Interviewer: What is the target?

Designer: A tail fiber assembly protein, or possibly one domain of it.

Interviewer: The target sequence is: MTMDYMANNDLMALLMHKYPDLKPGTHYVLVCAIPNEGFSLQEHARIHLWNNDYPQPSQEELVAYWVANQSEILLVALADETRGERNRRLTVADQLVEKAIDKNDPVAERAARDYRQALRDLTNQPGFPETVVWPEIPA

The starting minibinder is: SLTLREMLERAPDDEEIQFKFVSIVAKVFGYENVEVLDLDGGFITVELSNDGTGRTQTLYVERDDDVVEVKTISYQ

Folding the sequences together gives this model.
Amino acid sequence: MTMDYMANNDLMALLMHKYPDLKPGTHYVLVCAIPNEGFSLQEHARIHLWNNDYPQPSQEELVAYWVANQSEILLVALADETRGERNRRLTVADQLVEKAIDKNDPVAERAARDYRQALRDLTNQPGFPETVVWPEIPA
Amino acid sequence: SLTLREMLERAPDDEEIQFKFVSIVAKVFGYENVEVLDLDGGFITVELSNDGTGRTQTLYVERDDDVVEVKTISYQ
Repeated sequence: MTMDYMANNDLMALLMHKYPDLKPGTHYVLVCAIPNEGFSLQEHARIHLWNNDYPQPSQEELVAYWVANQSEILLVALADETRGERNRRLTVADQLVEKAIDKNDPVAERAARDYRQALRDLTNQPGFPETVVWPEIPA
Repeated sequence: SLTLREMLERAPDDEEIQFKFVSIVAKVFGYENVEVLDLDGGFITVELSNDGTGRTQTLYVERDDDVVEVKTISYQ
């Protein structure tokens, strides 16, 4: 194992870190090449299209940014993915609270609100985002 | 042993080769699930996803001489 090359996902995480106001797919398209034999990347993913008003960074700049910031880029990406899942579960939690209120069921309401609060507090857990304990959804 | 290019070329006519090809691509990107959206002998379009995330990635995969080129054309 000689070198870990960026796949499209890695370069996307880099660009989201460097340009948080740009959206993948809309403002750029990424490409990588998989060798016909061995099936492991032998070069970094690169920008295929750059459709926005920033100057396009060179491949050399992207690789230098990756080398300098890889751990931070990957950690931020993991946090973002975890918050995305948490937000999806928060939508469900909100529905559970509303349902309990509509039924005048204070036991169910308290359980739903506690679940929702545990989700809101998820990012405060020790070890976030590398270690996450998901609250159990109430019956 | 088949090259990735050969797998892409045979994928329209051989489901076992098609599955092997898209599984290799999904593994390179670290994705658990793959769905074929379109293909012919020169390209294949797949959608990658993982259980429990709300994000998907659409790839356009095209053969070239020594490689298969993979473009991410949509990310949701």

Where does it sit?

Designer: Its fourth strand pairs with the target's strand from L30 to I34, while its helices and a loop meet the target's loop around N36 and F39. All structures and outcomes here are model predictions, plausible but unmeasured.

Interviewer: Take L to E at position 4, in the first helix, where leucine rests against target I34, N36 and F39. Would you keep it or drop it?

Designer: Drop it; predicted binding suffers badly. Glutamate still touches target F39 and hydrogen-bonds to G38's backbone, but binder positions 3 to 5 lose N36. A charge probably suits this greasy patch poorly.

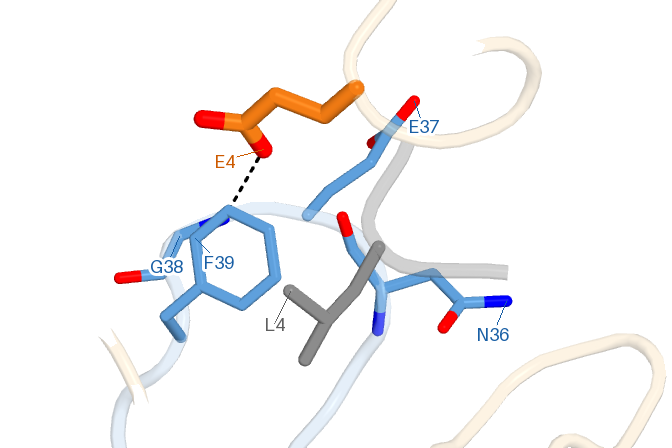
L to E at position 4 near target N36, G38 and F39, with the old binder overlaid on the new pose; old side chains are gray, new ones orange and target residues blue. Here and below, any dashes link polar atoms that lie close in one sampled model; the text goes by what most predictions agree on, which may be fewer bonds.

Interviewer: V70, in the fourth strand, touches target I34, and its backbone bonds to N8 and C32. Does V to D at position 70 weaken or strengthen binding?

Designer: It weakens predicted binding greatly, and the model cannot place the binder reliably. Aspartate favors strands poorly and would probably bury a charge against target I34.

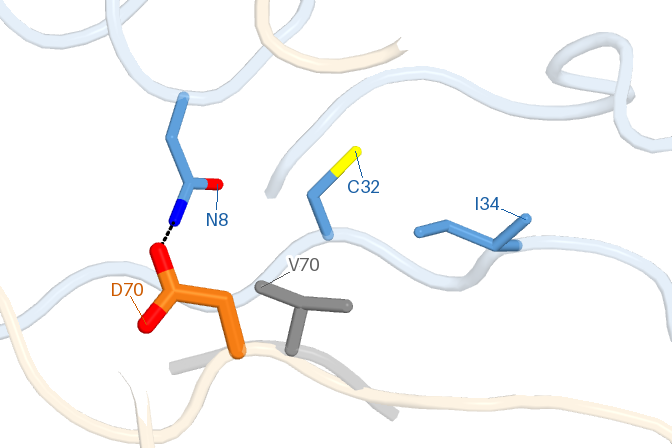
V to D at position 70, with target N8, C32 and I34.

Interviewer: What verdict would you give L to Q at position 39 with K to Y at position 71? L39 makes no lasting target contact; K71 lies against target V31 and H48.

Designer: Favorable; predicted binding goes up, and this becomes the parent sequence. Q39 stays clear of the target, Y71 keeps both partners, and binder D64 gains a backbone bond to target N36. The ring may cover that surface better, though neither edit is isolated.

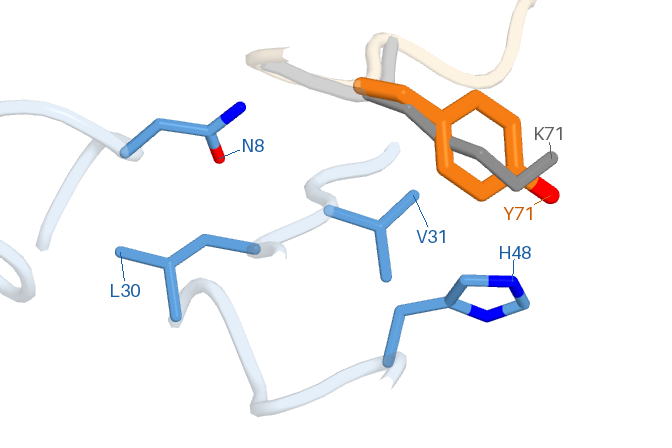
K to Y at position 71, with target L30, V31 and H48.

Interviewer: On this parent sequence, is L to E at position 4 an improvement? Leucine still meets target I34, N36 and F39.

Designer: No, the prediction is a step backward. Glutamate finds no lasting contact, and binder T3 and R5 again lose target N36. Leucine likely anchors this end of the helix.

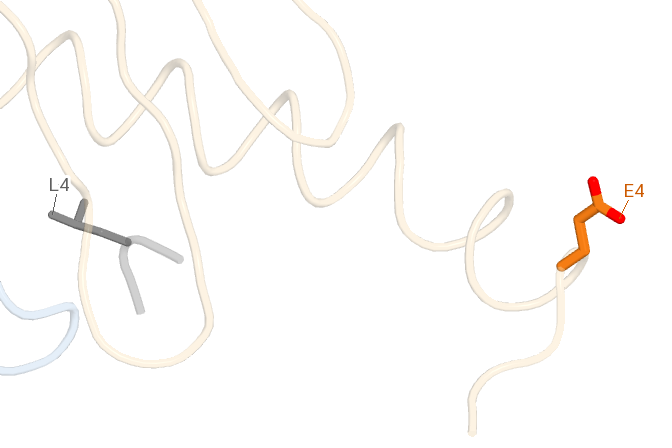
L to E at position 4, with the old binder overlaid on the new pose and no target residue near enough to show.

Interviewer: The next candidate has I to W at position 24 and D to V at position 66. I24, in the second helix, touches target F39; loop residue D66 bonds to N36 through its backbone. Is the pair expected to enhance or reduce affinity?

Designer: It is expected to reduce it sharply, with no trustworthy pose. Tryptophan could crowd target F39, or valine could distort the loop.

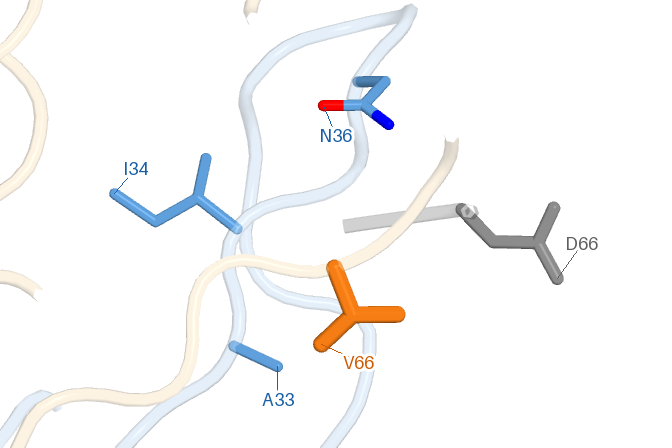
D to V at position 66, overlaid on the earlier pose, with target A33, I34 and N36.

Interviewer: Keep or drop F to D at position 29 with Y to V at position 71? F29 touches target N8 and C32 and bonds to N9; Y71 covers V31 and H48.

Designer: Drop them; predicted binding falls steeply. D29 contacts only target N9, and V71 no longer reaches H48. Losing two rings probably leaves the interface underfilled, though I cannot divide the blame.

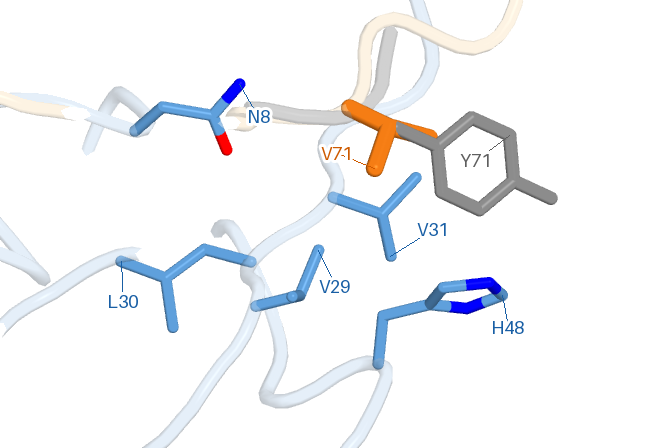
Y to V at position 71, with target V29, V31 and H48.

Interviewer: In the fourth strand, V67 touches target A33, I34 and P35, and V68 pairs with I34's backbone. Does V to T at positions 67 and 68 weaken or strengthen binding?

Designer: It weakens it considerably in the model. T68 adds hydrogen bonds to target N36, but T67 retains only A33. Threonine resembles valine in shape, so its polarity is a likely culprit.

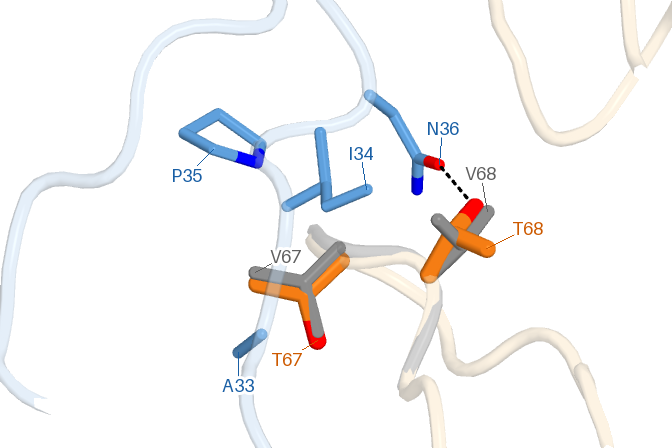
V to T at positions 67 and 68, with target A33, I34, P35 and N36.

Interviewer: Your verdict on I to V at position 24, which touches target F39, with V to W at position 68, which pairs with I34?

Designer: Very unfavorable; predicted binding goes far down. Both contacts survive and W68 reaches target N36, but binder T3 loses N36 and E37, and L4 loses I34. The bulky ring may displace the first helix, although the edits are not separated.

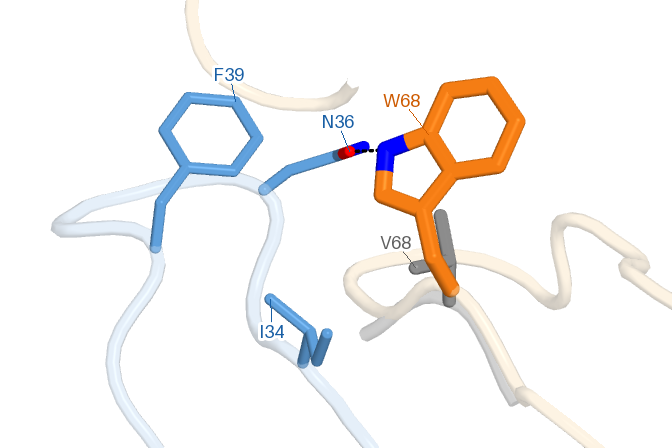
V to W at position 68, with target I34, N36 and F39.

Interviewer: Is R to L at position 5 an improvement on the parent sequence? This helix residue bonds to target N36 through its backbone.

Designer: No, it is a predicted setback. Leucine keeps that bond and nestles against target N36, but binder D64, D65 and D66 each lose a bond to N36. Arginine may help position that acidic loop.

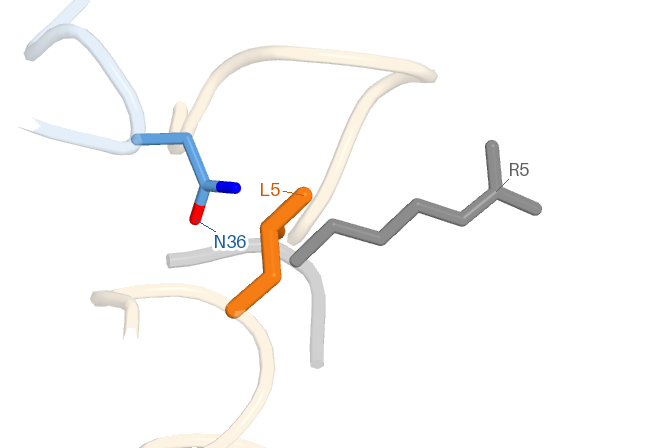
R to L at position 5, with target N36.

Interviewer: What about V to A at position 68 alone, where the backbone pairs with target I34? Enhancing or reducing?

Designer: Expected to be strongly reducing. The pairing remains, so the contacts do not explain it. Valine may brace the strand by being both branched and nonpolar, which threonine, tryptophan and alanine cannot match.

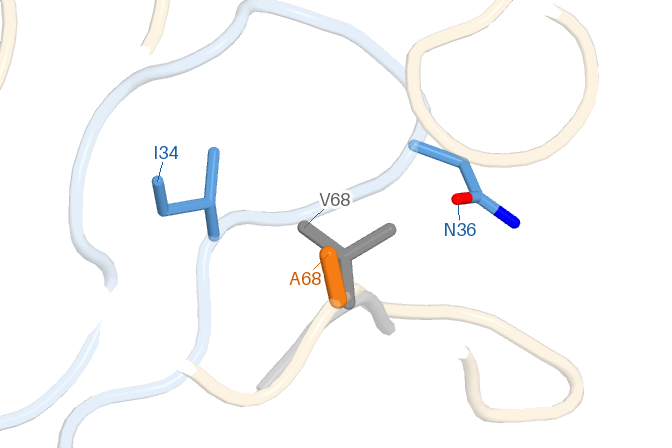
V to A at position 68, with target I34 and N36.

Interviewer: Would you keep M to I at position 7 with D to L at position 64? M7 grazes target F39, and D64's backbone bonds to N36.

Designer: I would drop them; predicted binding suffers heavily. I7 has no lasting contact, L64 merely brushes target N36, and binder L4 stops resting against N36. Either edit might unsettle the helix and loop there.

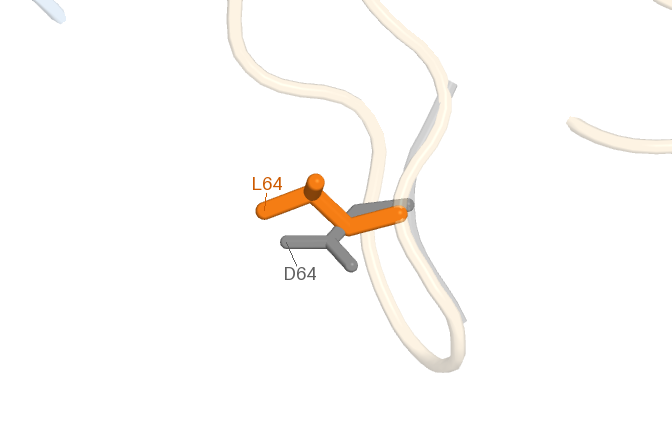
D to L at position 64, with no target residue near enough to show.

Interviewer: Does V to W at position 25 with D to H at position 64 weaken or strengthen binding? V25 just brushes target I34, while D64 bonds to N36.

Designer: It weakens predicted binding. W25 settles against target I34, but H64 loses its bond, binder L4 loses I34, and T3 loses N36 and E37. Tryptophan may be displacing an existing contact, though histidine could also contribute.

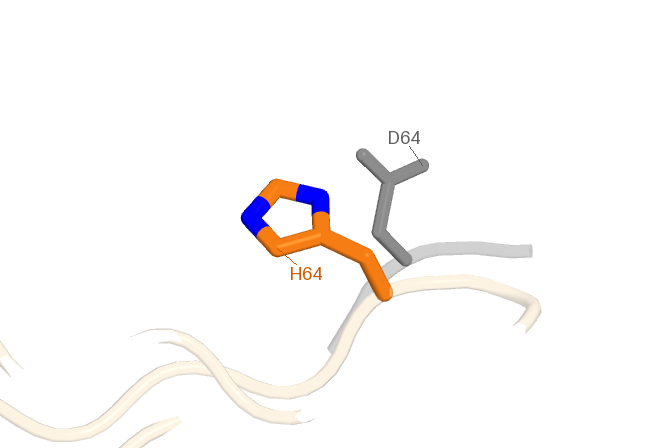
D to H at position 64, with no target residue near enough to show.

Interviewer: What is the verdict on G to S at position 54, in the third strand, where glycine grazes target E85?

Designer: Favorable; predicted binding rises, giving a new parent sequence. Serine hydrogen-bonds to target R88 through both side chain and backbone. Binder Y31 gains bonds to target N9 and E81, though D64 loses N36. A small polar residue seems to help engage this charged helix.

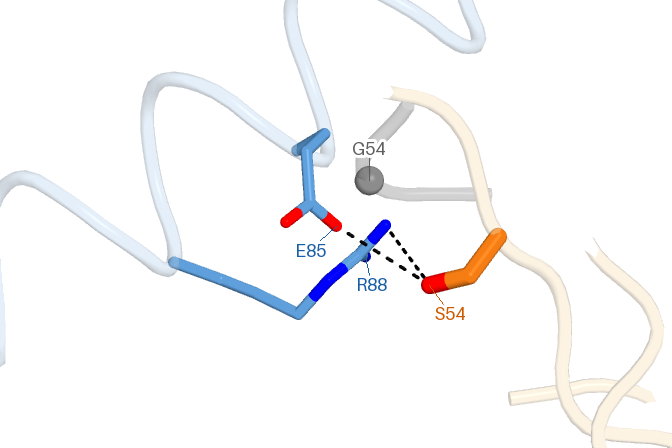
G to S at position 54, with target E85 and R88 and the old binder overlaid on the new pose.

Interviewer: Is T to V at position 45 with E to Y at position 69 an improvement? T45 has no lasting target contact; E69 skims target V31, C32, A33 and R46.

Designer: No, it is predicted to be on par, so the parent sequence stays. V45 remains out of contact, and Y69 lies against target V31 and A33. That packing may simply offset losing an acid near R46.

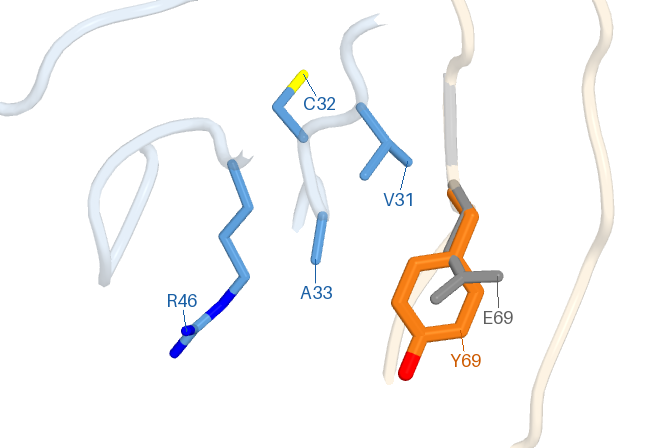
E to Y at position 69, with target V31, C32, A33 and R46.

Interviewer: Consider E to L at position 47, in the second strand, with I to V at position 73. E47 has no lasting target contact, and I73 grazes target G25 and V29. Enhancing or reducing?

Designer: Expected to be enhancing, and both enter the parent sequence. V73 still only grazes its neighbors. L47 rests against target R88, while binder S54 trades R88 for backbone bonds with E81 and E85. Leucine may suit arginine's hydrocarbon stem, but the credit belongs to the pair.

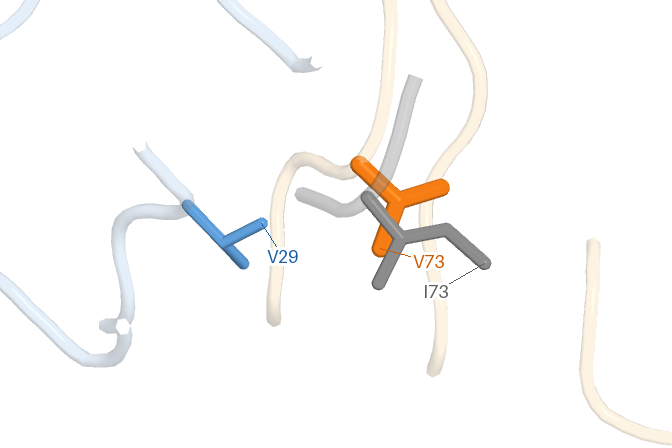
I to V at position 73, with target V29.

Interviewer: Keep or drop G to Y at position 52? This loop glycine lightly touches target E81, T82, E85 and W134.

Designer: Drop it; predicted binding declines. Tyrosine meets target W134, but binder S54 loses its bond to E85's backbone. The turn may need glycine's flexibility.

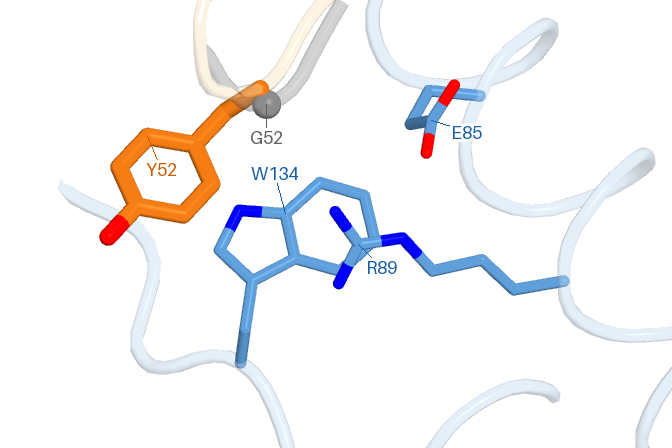
G to Y at position 52, with target E85, R89 and W134.

Interviewer: Which candidate comes out best?

Designer: The one carrying Q39, L47, S54, Y71 and V73. It is predicted to bind far better than the start, with a confidently modelled interface.

Its sequence is: SLTLREMLERAPDDEEIQFKFVSIVAKVFGYENVEVLDQDGGFITVLLSNDGTSRTQTLYVERDDDVVEVYTVSYQ

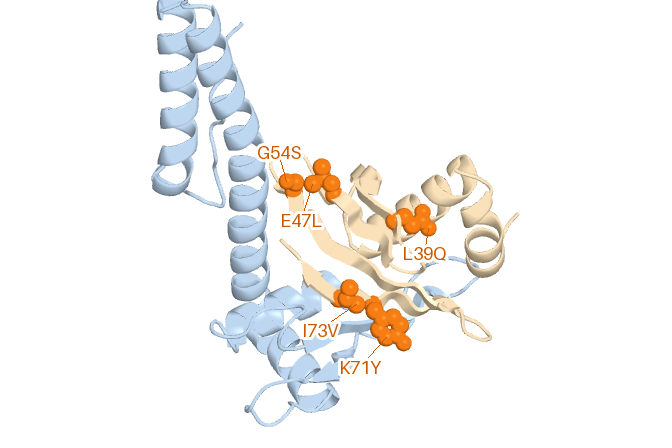
The final complex, with the target pale blue, the binder pale orange and side chains differing from the start as orange spheres.

Interviewer: So what does this target want?

Designer: The predictions favor an intact strand pairing, with binder V68, V70 and T72 opposite target I34, C32 and L30. They favor valines at 67, 68 and 70, nonpolar L4, I24 and V28 around target I34 and F39, and probably rings at 29 and 71. Binder R5 and the loop at 65 and 66 hold target N36.

Along the target's charged helix, they favor a small polar residue at binder position 54, glycine at 52 and possibly leucine at 47, with Y31 and R55 reaching target E81. They disfavor acids at the nonpolar anchors and extra bulk around target I34 and N36. A new contact often comes at the expense of established ones, so judge each edit across the whole interface.